The starting design is an 86-residue minibinder against a MoaD/ThiS family protein from Micrococcales. No binder here has been made or tested; all structures and binding effects are computed.

Target: MSAEPAARQDAAVVTVRYWAGARAAAGVVEEVVEFPIMAGEARLPTVGDVLTEVSARHTGLGAVLSVCALLVDGHRVEPGDPAPVGEVLEVLPPFAGG

Starting design: SAGARRAAHMLEEFMKQVDPEIAKLARRLKEAMRRGNVDEARRAIKQLEREIAKVENPKRRANMRDFIEAIREEVERMAEEQRRRQ

Predicted structure:
């Protein structure tokens, strides 16, 4: 029965997936962030809004996120960019030292 | 699969930040995953683990190990998917 498609009922849904030390800091492989989308709202959520939400969920994650690369489908994004609704935000800490 | 494609993109970012020897092995791993060659991917992971163990900085070493472990999990997911189709 296809009467119940994935529940996208006026909500911005972003999956956040963690790699390496960011995964250890978050304590989960991935998680879902939802933002209500209200009719008449002029402002859509940003990547930064997603980061703020997950930082509130996990003590210490915010500091780790401040140095991570953020990617959507292989392309770097910045906190000011629109939230990748319906997609996966990949969180990758740096590997360079030096 | 979508997981393997995402892993390949993450390996590309990893390769930009690591020593050439590690980058070459990460490239082999990426290509093996794109081809669905689980055995080659597992072999590349073992070689990467050996090279990463030589990294002097303990925080860099641990971070690289954690990254490769996440890739290994994706490789094993690929292997499970392939077994179900056979």
């Amino acid at each position: 029965m296809s009467a119940e498609p994935a529940a996208r009922q006026d909500a911005a849904v972003v999956t956040v997936r963690y790699w390496a030390g960011a995964r250890a800091a978050a304590g989960v492989v991935e998680e879902v962030v939802e933002f209500p989308i209200m009719a008449g709202e002029a402002r859509l959520p940003t990547v930064g809004d997603v980061l703020t939400e997950v930082s509130a969920r996990h003590t210490g994650l915010g500091a780790v996120l401040s140095v991570c690369a953020l990617l959507v489908d292989g392309h770097r994004v910045e906190p000011g960019d629109p939230a990748p609704v319906g997609e996966v935000l990949e969180v990758l800490p740096p590997f360079a030292g030096g | 699969s979508a997981g393997a494609r995402r892993a390949a993109h993450m390996l590309e970012e990893f390769m930009k930040q690591v020593d050439p020897e590690i980058a070459k092995l990460a490239r082999r791993l990426k290509e093996a995953m794109r081809r669905g060659n689980v055995d080659e991917a597992r072999r590349a992971i073992k070689q990467l683990e050996r090279e990463i163990a030589k990294v002097e900085n303990p925080k860099r070493r641990a971070n690289m190990r954690d990254f490769i472990e996440a890739i290994r999990e994706e490789v094993e997911r690929m292997a499970e998917e392939q077994r179900r189709r056979q």

The binder meets the target with helices 1 and 4. On helix 1, Met10 lies against the target's strand residues Trp19, Glu90 and Leu92, while Arg6 and Glu13 form salt bridges with target Glu90 and Arg76. Binder Phe14, Gln17, Arg60, Asn63, Met64 and Phe67 gather around Phe95 in a target loop. Along helix 4, Phe67, Ala70 and Ile71 touch target Trp19, and Glu73 pairs with target Arg23. Each candidate is built on the best design so far, called the template.

## Candidate 1

With p.Phe14Asp + p.Arg60Val, computed binding goes down sharply. In the template, binder Phe14 rests on target Phe95, and binder Arg60 hydrogen-bonds to that residue's backbone. The candidate has no reliable pose, but losing either the aromatic contact or the hydrogen-bond donor could explain the drop.

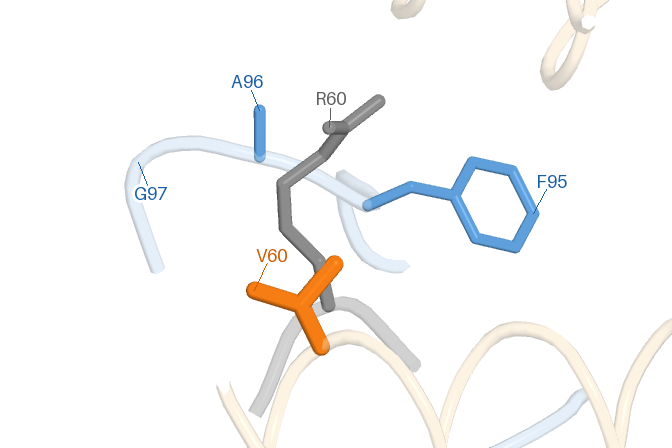
The p.Arg60Val site, with the old side chain gray, the new one orange, and target Phe95, Ala96 and Gly97 blue. Each close-up shows one of several predicted models, with close polar atoms joined by dashes; the text follows the consensus of the predictions, so the two can differ.

## Candidate 2

The pair p.His9Asp + p.Asp66Ile ranks higher and becomes the template. Binder position 9 still touches target Gly74, and position 66 still touches target Ala20. Isoleucine may suit alanine's methyl group better than a carboxylate does, though the unchanged contacts do not show which edit helps.

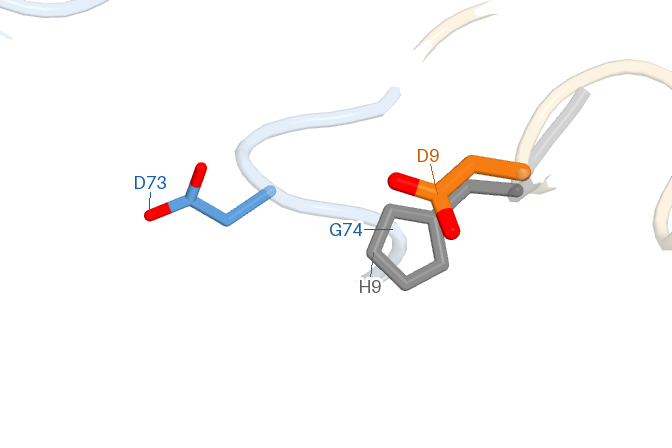
The edit p.His9Asp beside target Asp73 and Gly74.

## Candidate 3

Combining p.Met10Glu + p.Phe14Asn ranks far lower. These helix 1 positions cover target Trp19, Leu71, Leu92 and Phe95 in the template. No dependable placement emerges: polar groups probably suit this greasy surface poorly, and the new glutamate may repel target Glu90.

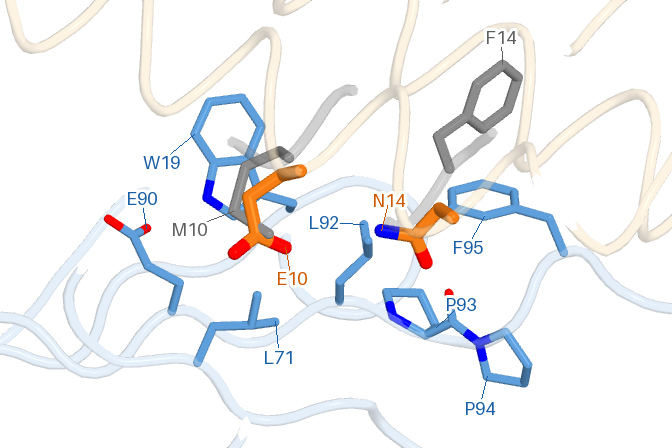
The edits p.Met10Glu + p.Phe14Asn, laid onto the template's pose near target Trp19, Glu90, Leu92 and Phe95.

## Candidate 4

For p.Phe14Ile + p.Asn63Asp, computed binding goes far down, and the pose is uncertain. Isoleucine remains hydrophobic but offers target Phe95 no ring. Binder Asn63 hydrogen-bonds to the backbone of target Gly21 and Pro94, and aspartate lacks its donor group. Either loss could matter.

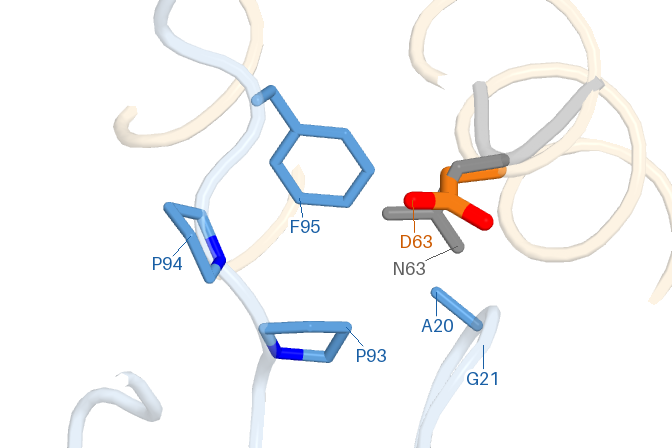
The edit p.Asn63Asp, overlaid on the template's pose by target Gly21, Pro94 and Phe95.

## Candidate 5

After p.Asn63Gln + p.Ala70Asp, computed binding goes up, and both edits are kept. Binder Gln63 retains the bond to target Gly21 and the contact with Phe95, loses the Pro94 bond and now touches Pro93. Where binder Ala70 only touched target Trp19, Asp70 adds a hydrogen bond to the Ala20 backbone and a salt bridge with Arg23. These polar links plausibly help, although the two edits are not separated.

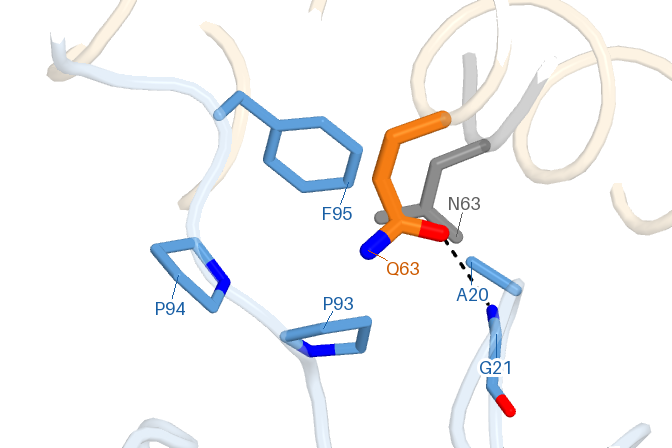
The edit p.Asn63Gln among target Gly21, Pro93, Pro94 and Phe95.

## Candidate 6

The edits p.Arg6Trp + p.Phe67Met rank far below the template and yield no trustworthy pose. Tryptophan cannot reproduce binder Arg6's salt bridge with target Glu90. Binder Phe67 spans target Trp19, Ala20, Leu92 and Phe95, a space that flexible methionine may fill less well than a flat ring.

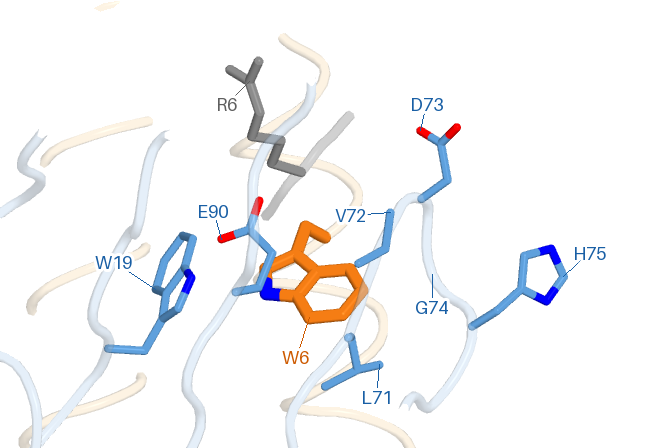
The edit p.Arg6Trp, placed in the template's pose near target Trp19, Leu71 and Glu90.

## Candidate 7

With p.Phe67Tyr + p.Ile71Asn, the design ranks much lower and cannot be placed with confidence. Tyrosine would bring a hydroxyl into the nonpolar space between target Trp19 and Phe95. Binder Ile71 only grazes Trp19 in this template, so any cost of asparagine might lie within the binder's own fold.

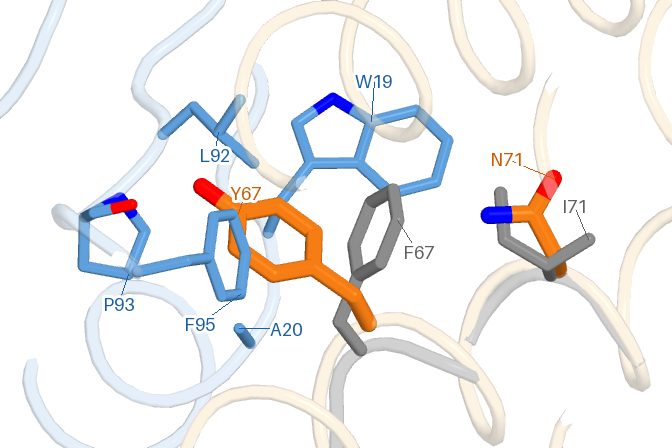
The edits p.Phe67Tyr + p.Ile71Asn on the template's pose, with target Trp19, Leu92 and Phe95.

## Candidate 8

Together, p.Asp9Arg + p.Glu13Met + p.Phe67Trp send computed binding steeply down. They reverse a charge beside target Gly74, remove one over Leu71 and Leu92, and enlarge the ring facing Trp19 and Phe95. Crowding by tryptophan is plausible, but there is no settled pose in which to check it.

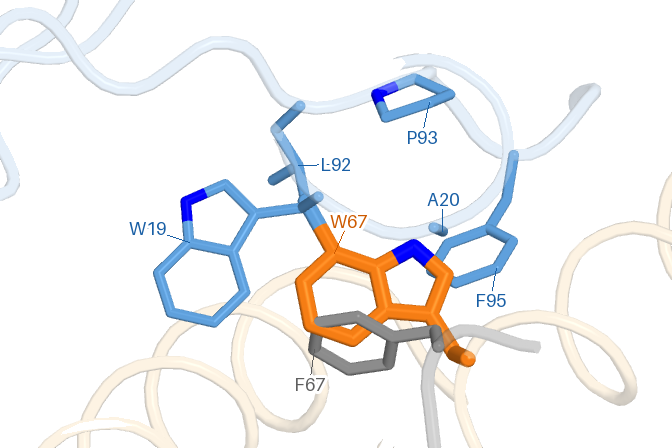
The edit p.Phe67Trp near target Trp19, Ala20, Leu92 and Phe95.

## Candidate 9

The set p.Ala7Arg + p.Glu13Asp + p.Phe14Tyr ranks far lower, with its pose unresolved. A long cation replaces an alanine that just brushes target Trp19, aspartate has less reach toward Leu71 and Leu92, and tyrosine adds a hydroxyl by Phe95. Even the two conservative swaps may disturb the fit.

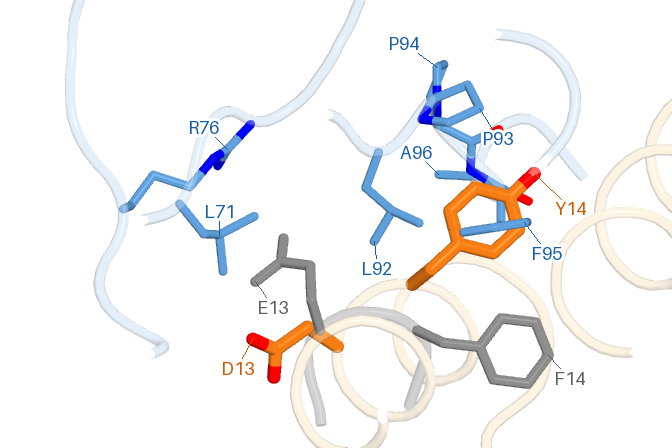
The edits p.Glu13Asp + p.Phe14Tyr, superimposed on the template's pose near target Leu71, Arg76, Leu92 and Phe95.

## Candidate 10

Under p.Ala7Val + p.Glu74Gln, computed binding goes down a long way, leaving no credible pose. In the template, binder Glu74 touches target Trp19 and forms a salt bridge with Arg17, which neutral glutamine cannot keep. Valine could also contribute, being bulkier near Trp19 and less suited to a helix than alanine.

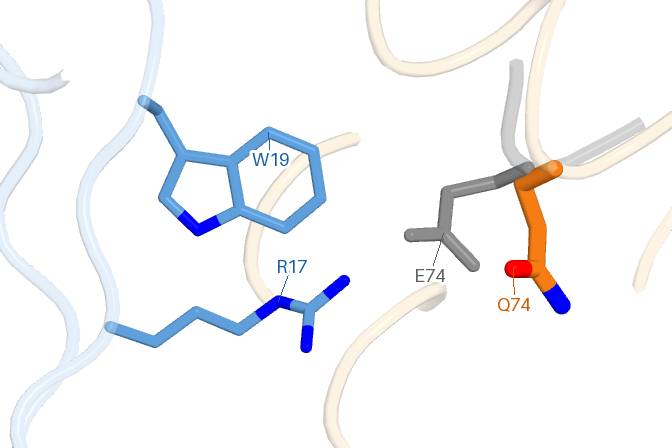
The edit p.Glu74Gln in the template's pose, beside target Arg17 and Trp19.

## Candidate 11

The double edit p.Gln63Gly + p.Phe67Gly ranks much lower. It strips away the side chains that bond to target Gly21 and cover Trp19, Pro93 and Phe95. Two glycines a turn apart probably loosen helix 4 as well, and no firm placement is found.

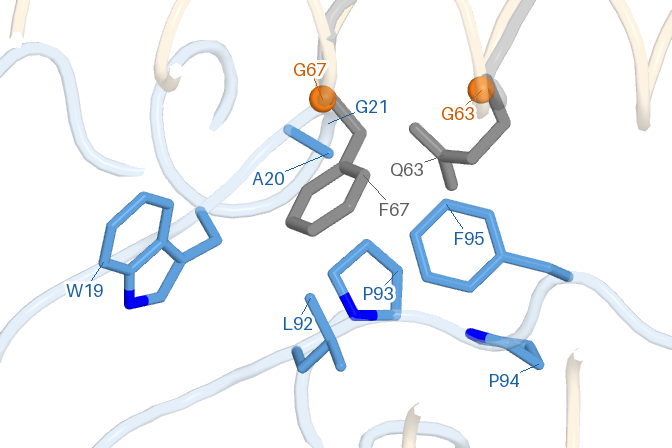
The edits p.Gln63Gly + p.Phe67Gly, set onto the template's pose by target Trp19, Gly21 and Phe95.

## Candidate 12

With p.Arg5Asn + p.Phe14Met + p.Asp70Leu, computed binding goes down heavily and the complex is poorly defined. Binder Arg5 and Asp70 pair with target Asp73 and Arg23 in the template, and neither replacement is charged. The ring against target Phe95 also disappears, so several causes are possible.

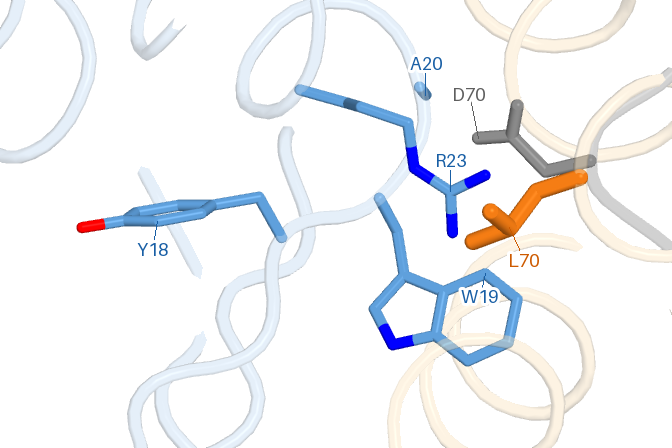
The edit p.Asp70Leu, laid over the template's pose near target Trp19, Ala20 and Arg23.

## Candidate 13

Making p.Glu13Tyr + p.Asp70Ala ranks the design far lower, without a reliable pose. Returning binder position 70 to alanine removes the carboxylate that engages target Ala20 and Arg23. That fits a useful role for Asp70, but tyrosine may also be too bulky against target Leu71 and Leu92.

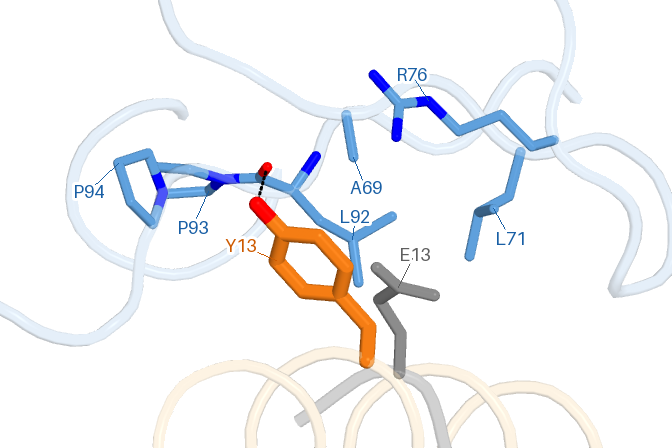
The edit p.Glu13Tyr facing target Leu71, Arg76 and Leu92.

## Candidate 14

For p.Glu13Lys + p.Asn57His + p.Glu73Lys, computed binding goes down sharply. Binder Lys13 keeps the contacts with target Leu71 and Leu92 and adds a hydrogen bond to the Gly74 backbone. Position 57, in a binder loop, makes no lasting target contact before or after. Binder Lys73 loses the salt bridge with target Arg23. The two charge reversals are the likelier cause, since they sit near target Arg76 and Arg23.

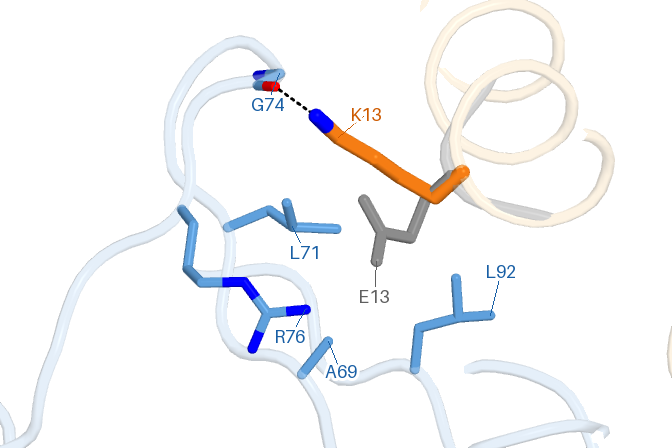
The edit p.Glu13Lys with target Leu71, Gly74, Arg76 and Leu92.

## Candidate 15

The combination p.Arg6Asp + p.Met10Phe ranks far lower, and its placement is doubtful. Aspartate would turn binder Arg6's attraction to target Glu90 into repulsion. Rigid phenylalanine may also fail to fit where methionine lies among target Trp19, Leu71, Glu90 and Leu92.

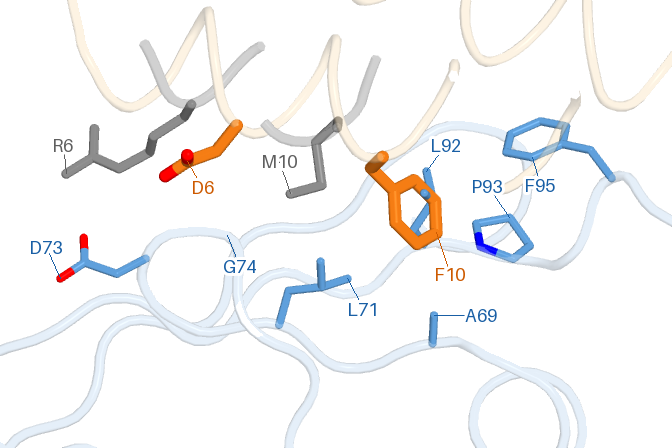
The edits p.Arg6Asp + p.Met10Phe, mapped onto the template's pose near target Leu71, Asp73 and Leu92.

## Candidate 16

With p.Met10Ala + p.Lys59Gly + p.Ile66Met, computed binding goes up, and all three edits are kept. Binder Ala10 touches only target Trp19, giving up Leu71, Glu90 and Leu92. Binder Met66 reaches target Gly21 as well as Ala20, while position 59 has no persistent target contact in either form. Elsewhere, binder Gln63 gains contact with target Ala20 and Ile71 settles against Trp19, but Phe67 leaves Leu92. A smaller residue at position 10 may let the helices reseat, though no edit can be credited alone.

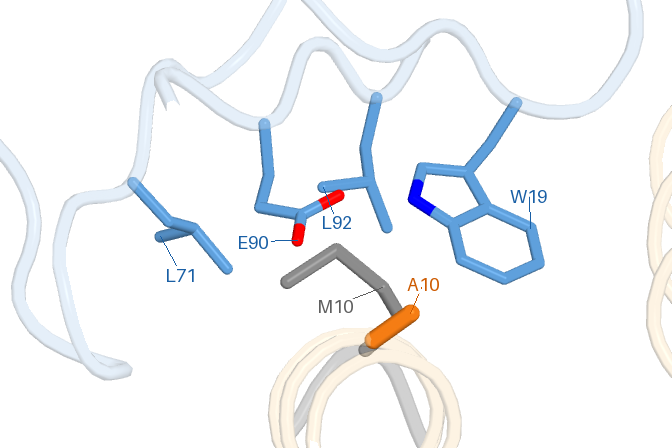
The edit p.Met10Ala near target Trp19, Leu71, Glu90 and Leu92.

## The final design

Candidate 16 is the best overall and ranks far higher than the start. It carries p.His9Asp + p.Met10Ala + p.Lys59Gly + p.Asn63Gln + p.Asp66Met + p.Ala70Asp.

Final design: SAGARRAADALEEFMKQVDPEIAKLARRLKEAMRRGNVDEARRAIKQLEREIAKVENPGRRAQMRMFIEDIREEVERMAEEQRRRQ

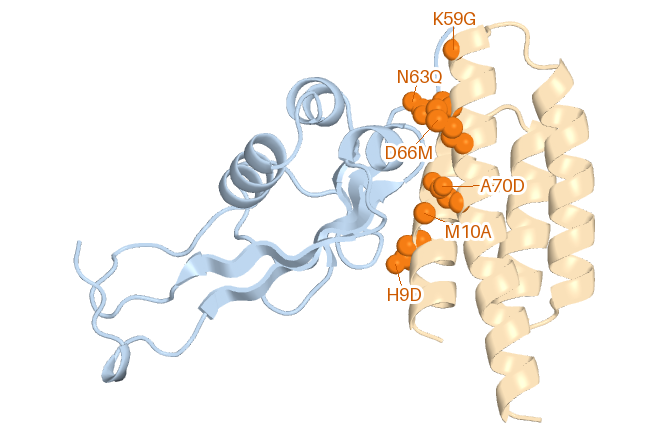
The final complex, with the target pale blue, the binder pale orange and side chains that differ from the start as orange spheres.

## What this target wants

The predictions favor a binder that covers target Trp19 and Phe95, using phenylalanines at binder positions 14 and 67, supported by Ile71. Around these, binder Asp9, Gln17, Arg60 and Gln63 hydrogen-bond to the backbone of target loops. The improved designs have a nonpolar side chain at position 66, beside target Ala20, and methionine or alanine at position 10. Acidic residues at binder positions 13, 70 and 73 complement target Arg76 and Arg23, while binder Arg6 stays beside target Glu90.

The predictions disfavor replacing either phenylalanine, even with another aromatic, putting glutamate or phenylalanine at position 10, replacing Arg6, or removing the negative charges at 13, 70, 73 and 74. Every candidate combines edits, so these preferences are inferred from patterns across candidates rather than isolated position by position.